Engineer: The target is a DUF1858 domain-containing protein.

Target sequence: MKLIKKEDKIGKVLKKFPQTAEIFNEFGLYCVGCMASEYETIEEGAKAHGKKDVEIEELVKKLNLKL

Starting minibinder: SGMSMDETVALLRAGPSEAEQDAMIESLIEQQGLRELVKKNPRAAEFIRHERRASIQILGRIFRKENISDEKAREMVESNAEAIKARAIEIARQ

The predicted pose of the binder on its target:
């Protein structure tokens, strides 16, 4: 069962599942001033950091495994 | 002779060219006193430049899409700059 999707806002995921911060850090999606995470989806933030679709899928998989 | 916060916000809203992005990144490195850290630590330097470029895209998109006031935009830019600096220092200590 997948509770986290690439369309979810990064800030919402971090608030609901604080343990996911470790995974975001591993993928280089360090909180962009924290305030931006309220507006950015996982997919949008990853693309801004140069991640391709396959890397975004891997990120979402690891986020869900961390739950 | 750095770029002011109001100039930074205006550029982010307008969508800076690659040359303007490079200038914004280097200006902030100078303003935050990170020149020696960047010179001495390639990992921190790579992080700063990569993360700043990503931040330019992210913040610019938000400012254009979400009708962010100038006051809140300045807060977001400042908070982002401080978070990147703090992380770069942590990287340099590894």
């Amino acid at each position: 069962m997948k509770l986290i999707k690439k369309e979810d806002k990064i800030g919402k995921v971090l608030k609901k599942f604080p343990q996911t911060a470790e995974i975001f850090n591993e993928f280089g999606l360090y909180c962009v001033g924290c305030m931006a995470s309220e507006y950015e989806t996982i997919e949008e933030g990853a693309k801004a950091h140069g991640k391709k679709d396959v890397e975004i899928e891997e990120l979402v998989k690891k986020l869900n495994l961390k739950l | 002779s750095g770029m002011s916060m109001d100039e930074t916000v205006a550029l982010l809203r307008a969508g800076p060219s690659e040359a303007e992005q490079d200038a914004m990144i280097e200006s902030l490195i100078e303003q935050q006193g990170l020149r020696e850290l960047v010179k001495k630590n390639p990992r921190a330097a790579e992080f700063i430049r990569h993360e700043r470029r990503a931040s330019i895209q992210i913040l610019g998109r938000i400012f254009r899409k979400e009708n962010i006031s100038d006051e809140k935009a300045r807060e977001m830019v400042e908070s982002n700059a401080e978070a990147i600096k703090a992380r770069a220092i942590e990287i340099a200590r590894q």

All structures and binding outcomes here are computed, not measured.

What does N80Y do in the binder's helix 5?

Analyst: Asn80 only grazes the target's Val32 and Gly33. Predicted affinity stays about level, so the starting design remains the baseline. Tyrosine rests against target Cys31, Cys34 and Ala36, but the added contact brings no clear gain.

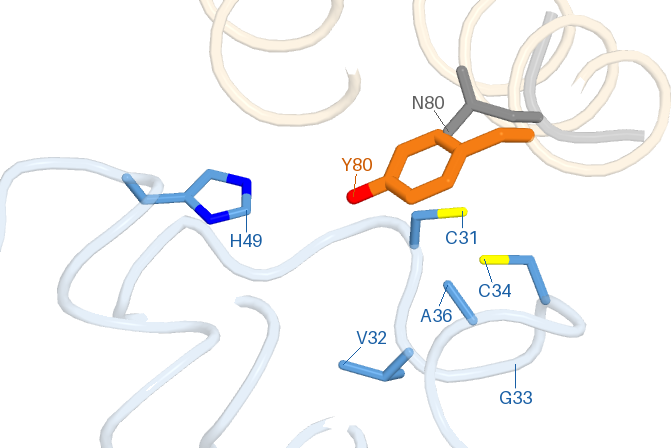
N80Y is shown with target Cys31, Val32, Gly33, Cys34, Ala36 and His49, with the old side chain gray, the new one orange and target residues blue. The close-ups each come from a single predicted structure, whose polar contacts are dashed; the discussion ignores those that don't recur across predictions.

Engineer: What about R61K+M76I+A83W+R87Y, across helices 4 and 5?

Analyst: Arg61 forms a salt bridge with target Glu40 and touches Glu44, while Met76 lies against target Met35, Ala36 and Tyr39. Ala83 skims the target's Tyr30 loop, and Arg87 meets Tyr30 itself. Predicted affinity decreases sharply. The candidate cannot be placed reliably, and no single swap can be blamed.

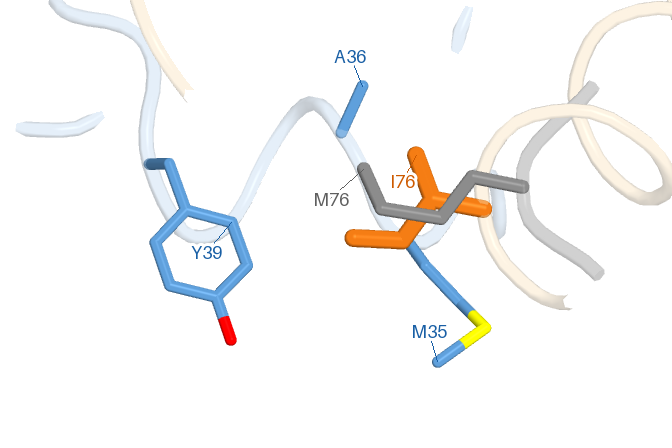
M76I is shown with target Met35, Ala36 and Tyr39.

Engineer: And Q57V, in helix 4?

Analyst: Gln57 hardly reaches target Ala48. The score is essentially unchanged, so the swap is left out. Valine does settle against Ala48, apparently too small a contact to matter here.

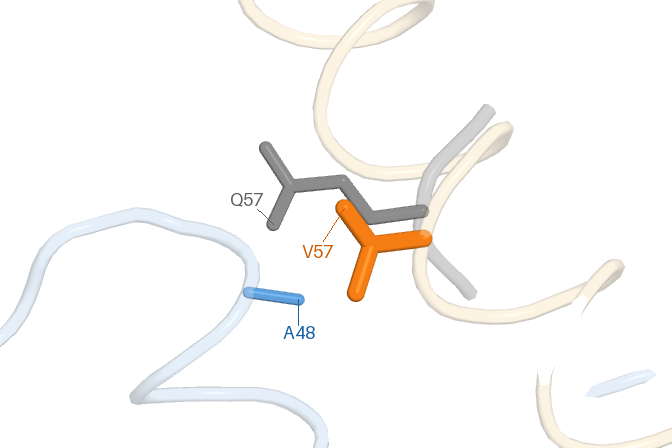
Q57V is shown with target Ala48.

Engineer: How does K72R fare in helix 5?

Analyst: Lys72 leans on target Met35. Predicted binding holds steady, and the baseline stays. Arginine keeps that contact, adding a salt bridge to target Glu38 and a hydrogen bond to Tyr39. These may only repay the cost of stripping water from polar groups.

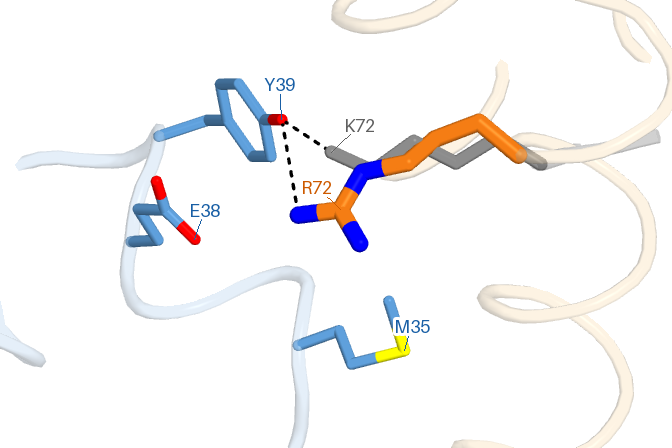
K72R is shown with target Met35, Glu38 and Tyr39.

Engineer: What about R87H, farther along that helix?

Analyst: Arg87 lies against target Tyr30. By the score, this candidate roughly ties the baseline and is not kept. Histidine also meets Tyr30, which suggests either side chain can serve, though binder Met76 loses touch with target Ala36.

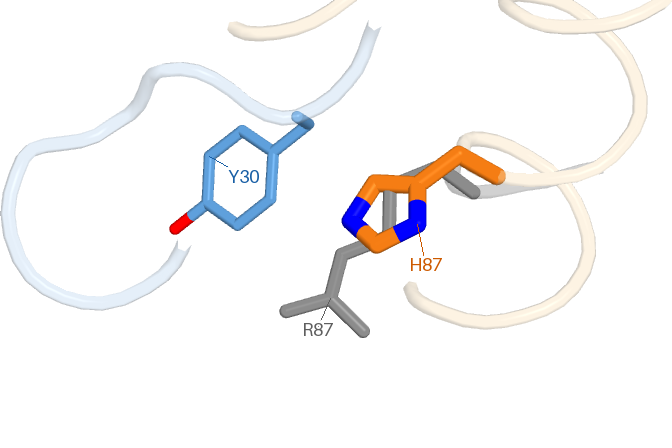
R87H is shown with target Tyr30.

Engineer: Back at position 80, what does N80S do?

Analyst: Asn80 has just its faint contact with target Val32 and Gly33. Predicted affinity hardly moves, so asparagine stays. Serine makes no lasting contact, implying that asparagine contributes little.

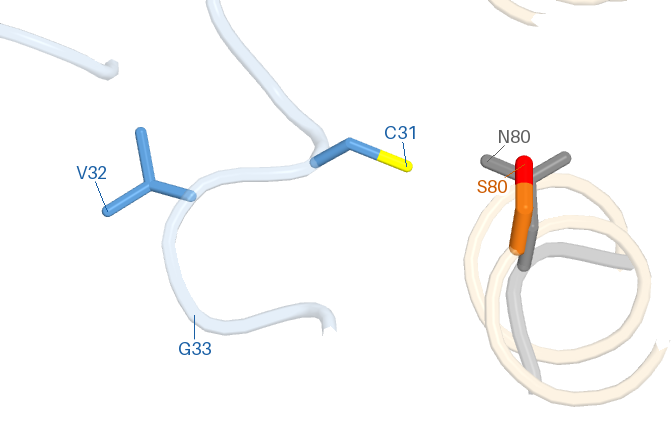
N80S is shown with target Cys31, Val32 and Gly33.

Engineer: How about Q57V+K72T+S79Q+A83N, across helices 4 and 5?

Analyst: Gln57 brushes target Ala48, Lys72 rests on target Met35, Ser79 hydrogen-bonds to the target's Gly33 backbone, and Ala83 skims that same loop. The combination is predicted to boost binding and becomes the baseline.

Val57 meets target Ala48, Thr72 only grazes Met35, and Asn83 lightly touches target Cys31 and Cys34. Gln79 lies against target Cys34 and Met35 and hydrogen-bonds to the Met35 backbone. Its longer reach may help, but the gain cannot be assigned to one swap.

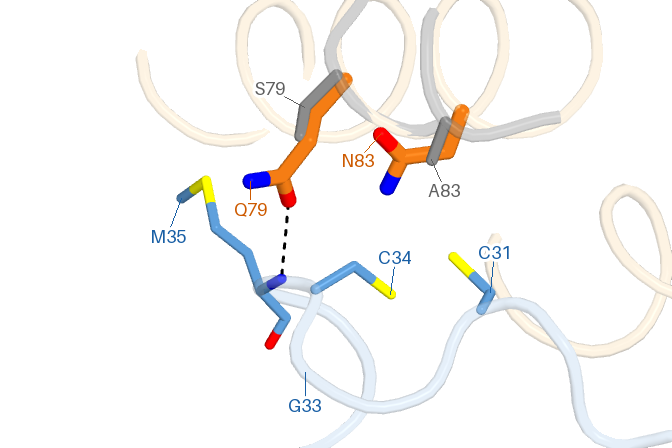
S79Q+A83N is shown with target Cys31, Gly33, Cys34 and Met35.

Engineer: From there, what does R61H do in helix 4?

Analyst: In this baseline, Arg61 rests against target Glu44. The candidate is far inferior by the score, with no dependable bound arrangement. Histidine is shorter and mostly neutral, which probably suits this acidic patch poorly.

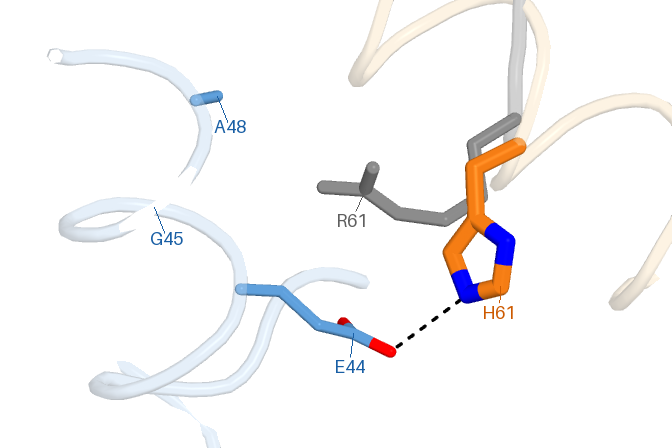
R61H is shown with target Glu44, Gly45 and Ala48.

Engineer: And A54W, in the same helix?

Analyst: Ala54 sits against target Ala48 and His49. This swap is predicted to diminish binding greatly. No convincing complex emerges, probably because tryptophan cannot fit where a methyl group lets the helices approach closely.

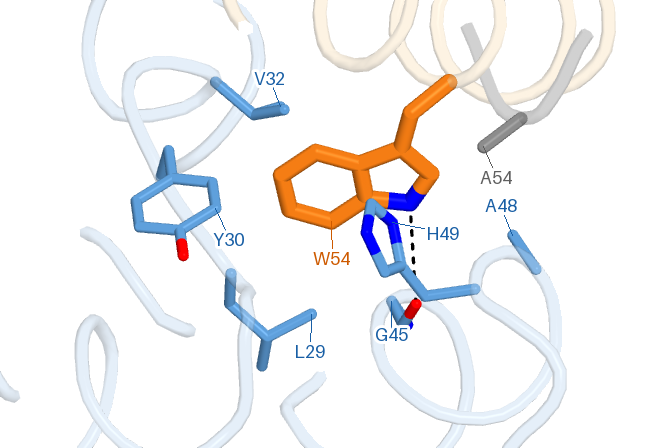
A54W is shown with target residues including Tyr30, Ala48 and His49.

Engineer: What happens with M76R in helix 5?

Analyst: Met76 nestles among target Met35, Ala36 and Tyr39. Predicted affinity decreases steeply, and the binder's placement becomes uncertain. A likely cause is putting a charge into a largely nonpolar patch.

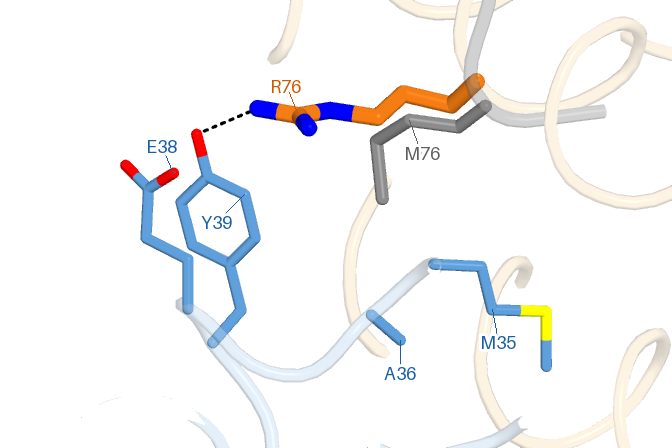
M76R is shown with target Met35, Ala36, Glu38 and Tyr39.

Engineer: What about F47L+E51D+R61L+R87E, in helices 4 and 5?

Analyst: Phe47 and Arg87 both touch target Tyr30, Glu51 hydrogen-bonds to target His49, and Arg61 meets target Glu44. By the score, the candidate is greatly inferior, and its contacts cannot be trusted. Aspartate may fall short of His49, and lost positive charge may hurt near the target's acidic residues, but these effects are not separated.

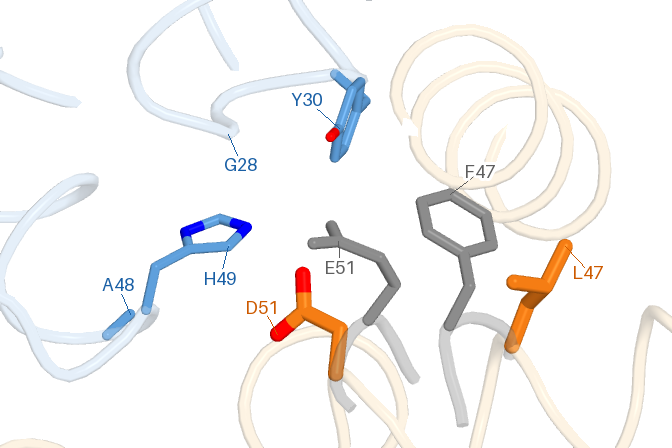
E51D+F47L is shown laid onto the earlier design's pose, with target Gly28, Tyr30, Ala48 and His49.

Engineer: And R61M+I62Y+M76L+Q79R, on those same helices?

Analyst: Arg61 touches target Glu44, and Ile62 and Met76 share target Ala36 and Tyr39. Met76 also meets target Met35, while Gln79 engages Cys34 and Met35. Predicted affinity decreases heavily, leaving the baseline in place. No reliable binding geometry is found. Reshaping so much of one surface may spoil the fit, though the responsible swap is unknown.

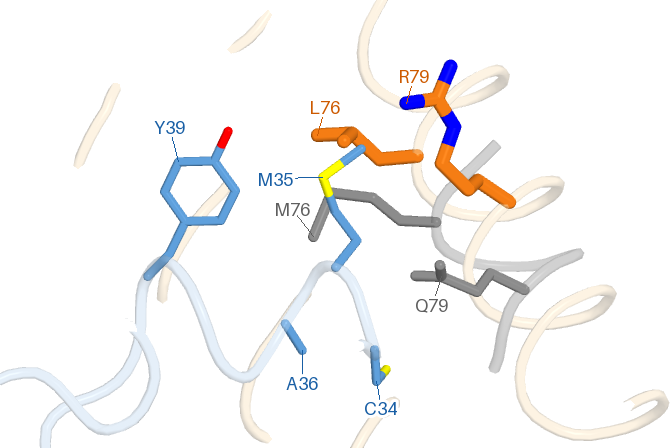
Q79R+M76L is shown with target Cys34, Met35, Ala36 and Tyr39.

Engineer: What does N80Y do in helix 5 of the current baseline?

Analyst: Here Asn80 just brushes target Cys31. Predicted affinity increases, and the swap joins the baseline. Tyrosine sets its ring against Cys31, plausibly adding nonpolar contact. Since the same swap is neutral in the starting design, its value seems to depend on the swaps already adopted. The contacts alone do not explain why.

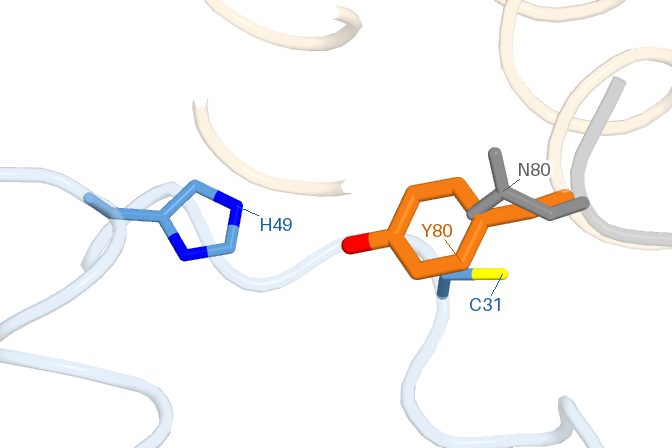
N80Y is shown with target Cys31 and His49.

Engineer: How does F47L fare by itself, in helix 4?

Analyst: Phe47 lies against target Tyr30. This candidate is superior by the score and becomes the baseline. Leucine keeps that contact, and binder Glu51 now touches Tyr30 too, so the smaller side chain may allow a closer fit. A swap from an unfavorable combination can thus help in another setting.

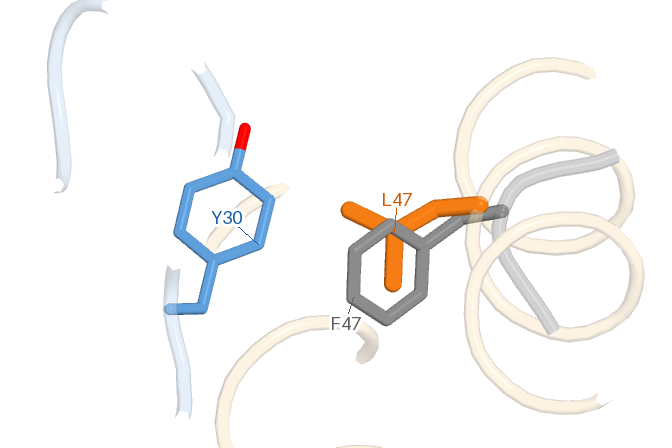
F47L is shown with target Tyr30.

Engineer: What about E75M in helix 5?

Analyst: Glu75 scarcely reaches target Met35. The swap is predicted to diminish binding and is dropped. Methionine does settle onto Met35, but target Glu40 loses both its salt bridge with binder Arg61 and its contact with binder Ile62. Those losses may outweigh the local gain.

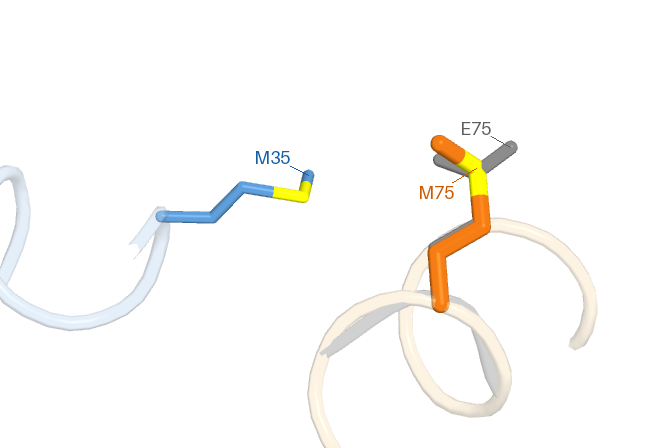
E75M is shown with target Met35.

Engineer: And H50E+I62V+Y80Q+R87F, across helices 4 and 5?

Analyst: His50 touches target His49 and hydrogen-bonds to its backbone. Ile62 covers target Ala36, Tyr39 and Glu40, while Tyr80 and Arg87 meet target Cys31 and Tyr30, respectively. Predicted affinity decreases by a wide margin.

Glu50 has no stable contact, Val62 misses Ala36, and binder Asn83 loses a hydrogen bond to the target's Tyr30 backbone. Gln80 and Phe87 keep their predecessors' partners. Any of the losses could contribute.

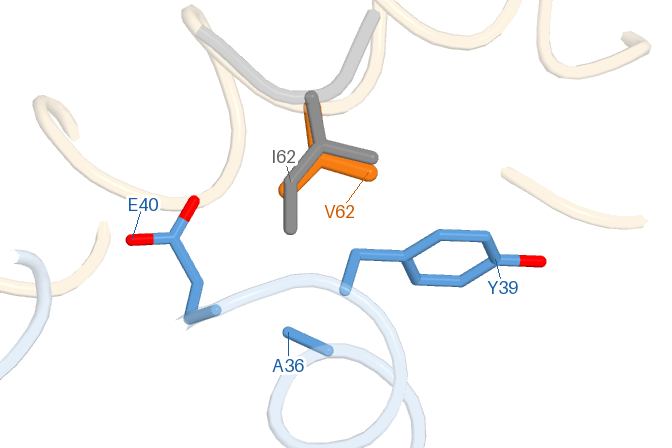
I62V is shown with target Ala36, Tyr39 and Glu40.

Engineer: Which design comes out best overall?

Analyst: The one carrying F47L+Q57V+K72T+S79Q+N80Y+A83N. It is far superior to the start by the score, and its interface is predicted with confidence.

Final sequence: SGMSMDETVALLRAGPSEAEQDAMIESLIEQQGLRELVKKNPRAAELIRHERRASIVILGRIFRKENISDETAREMVEQYAENIKARAIEIARQ

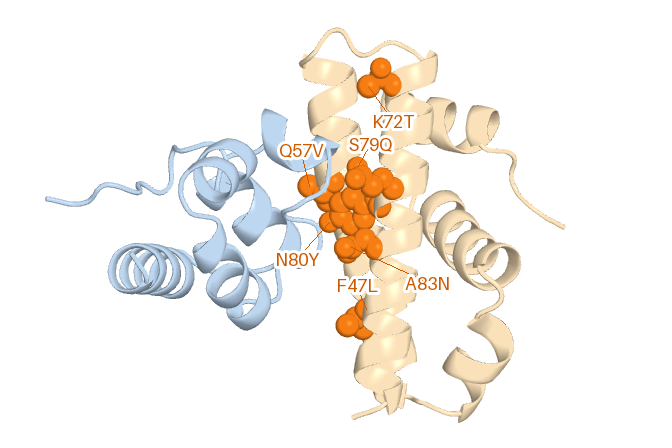
The whole final complex is shown with the target pale blue, the binder pale orange and side chains that differ from the start as orange spheres.

Engineer: What does this target want from a binder?

Analyst: The predictions favor an interface built on binder helices 4 and 5. In helix 4, that means leucine at 47 against target Tyr30, hydrogen-bonding His50 and Glu51 beside target His49, and a small residue at 54. Position 61 appears to need a long, positive arginine facing target Glu40 and Glu44. Every candidate replacing it scores far lower, although only histidine is tried alone.

Nonpolar Ile62 and Met76 cover the target's patch around Ala36 and Tyr39. Along the target's stretch from Tyr30 to Met35, the favored binder places Tyr80's ring on Cys31 and uses the amides of Gln79 and Asn83 to bond to backbone atoms, though those two are supported only as part of a combination.

The predictions argue against bulk at binder position 54, positive charge at 76, and new contacts that come at the expense of existing ones, as with methionine at 75.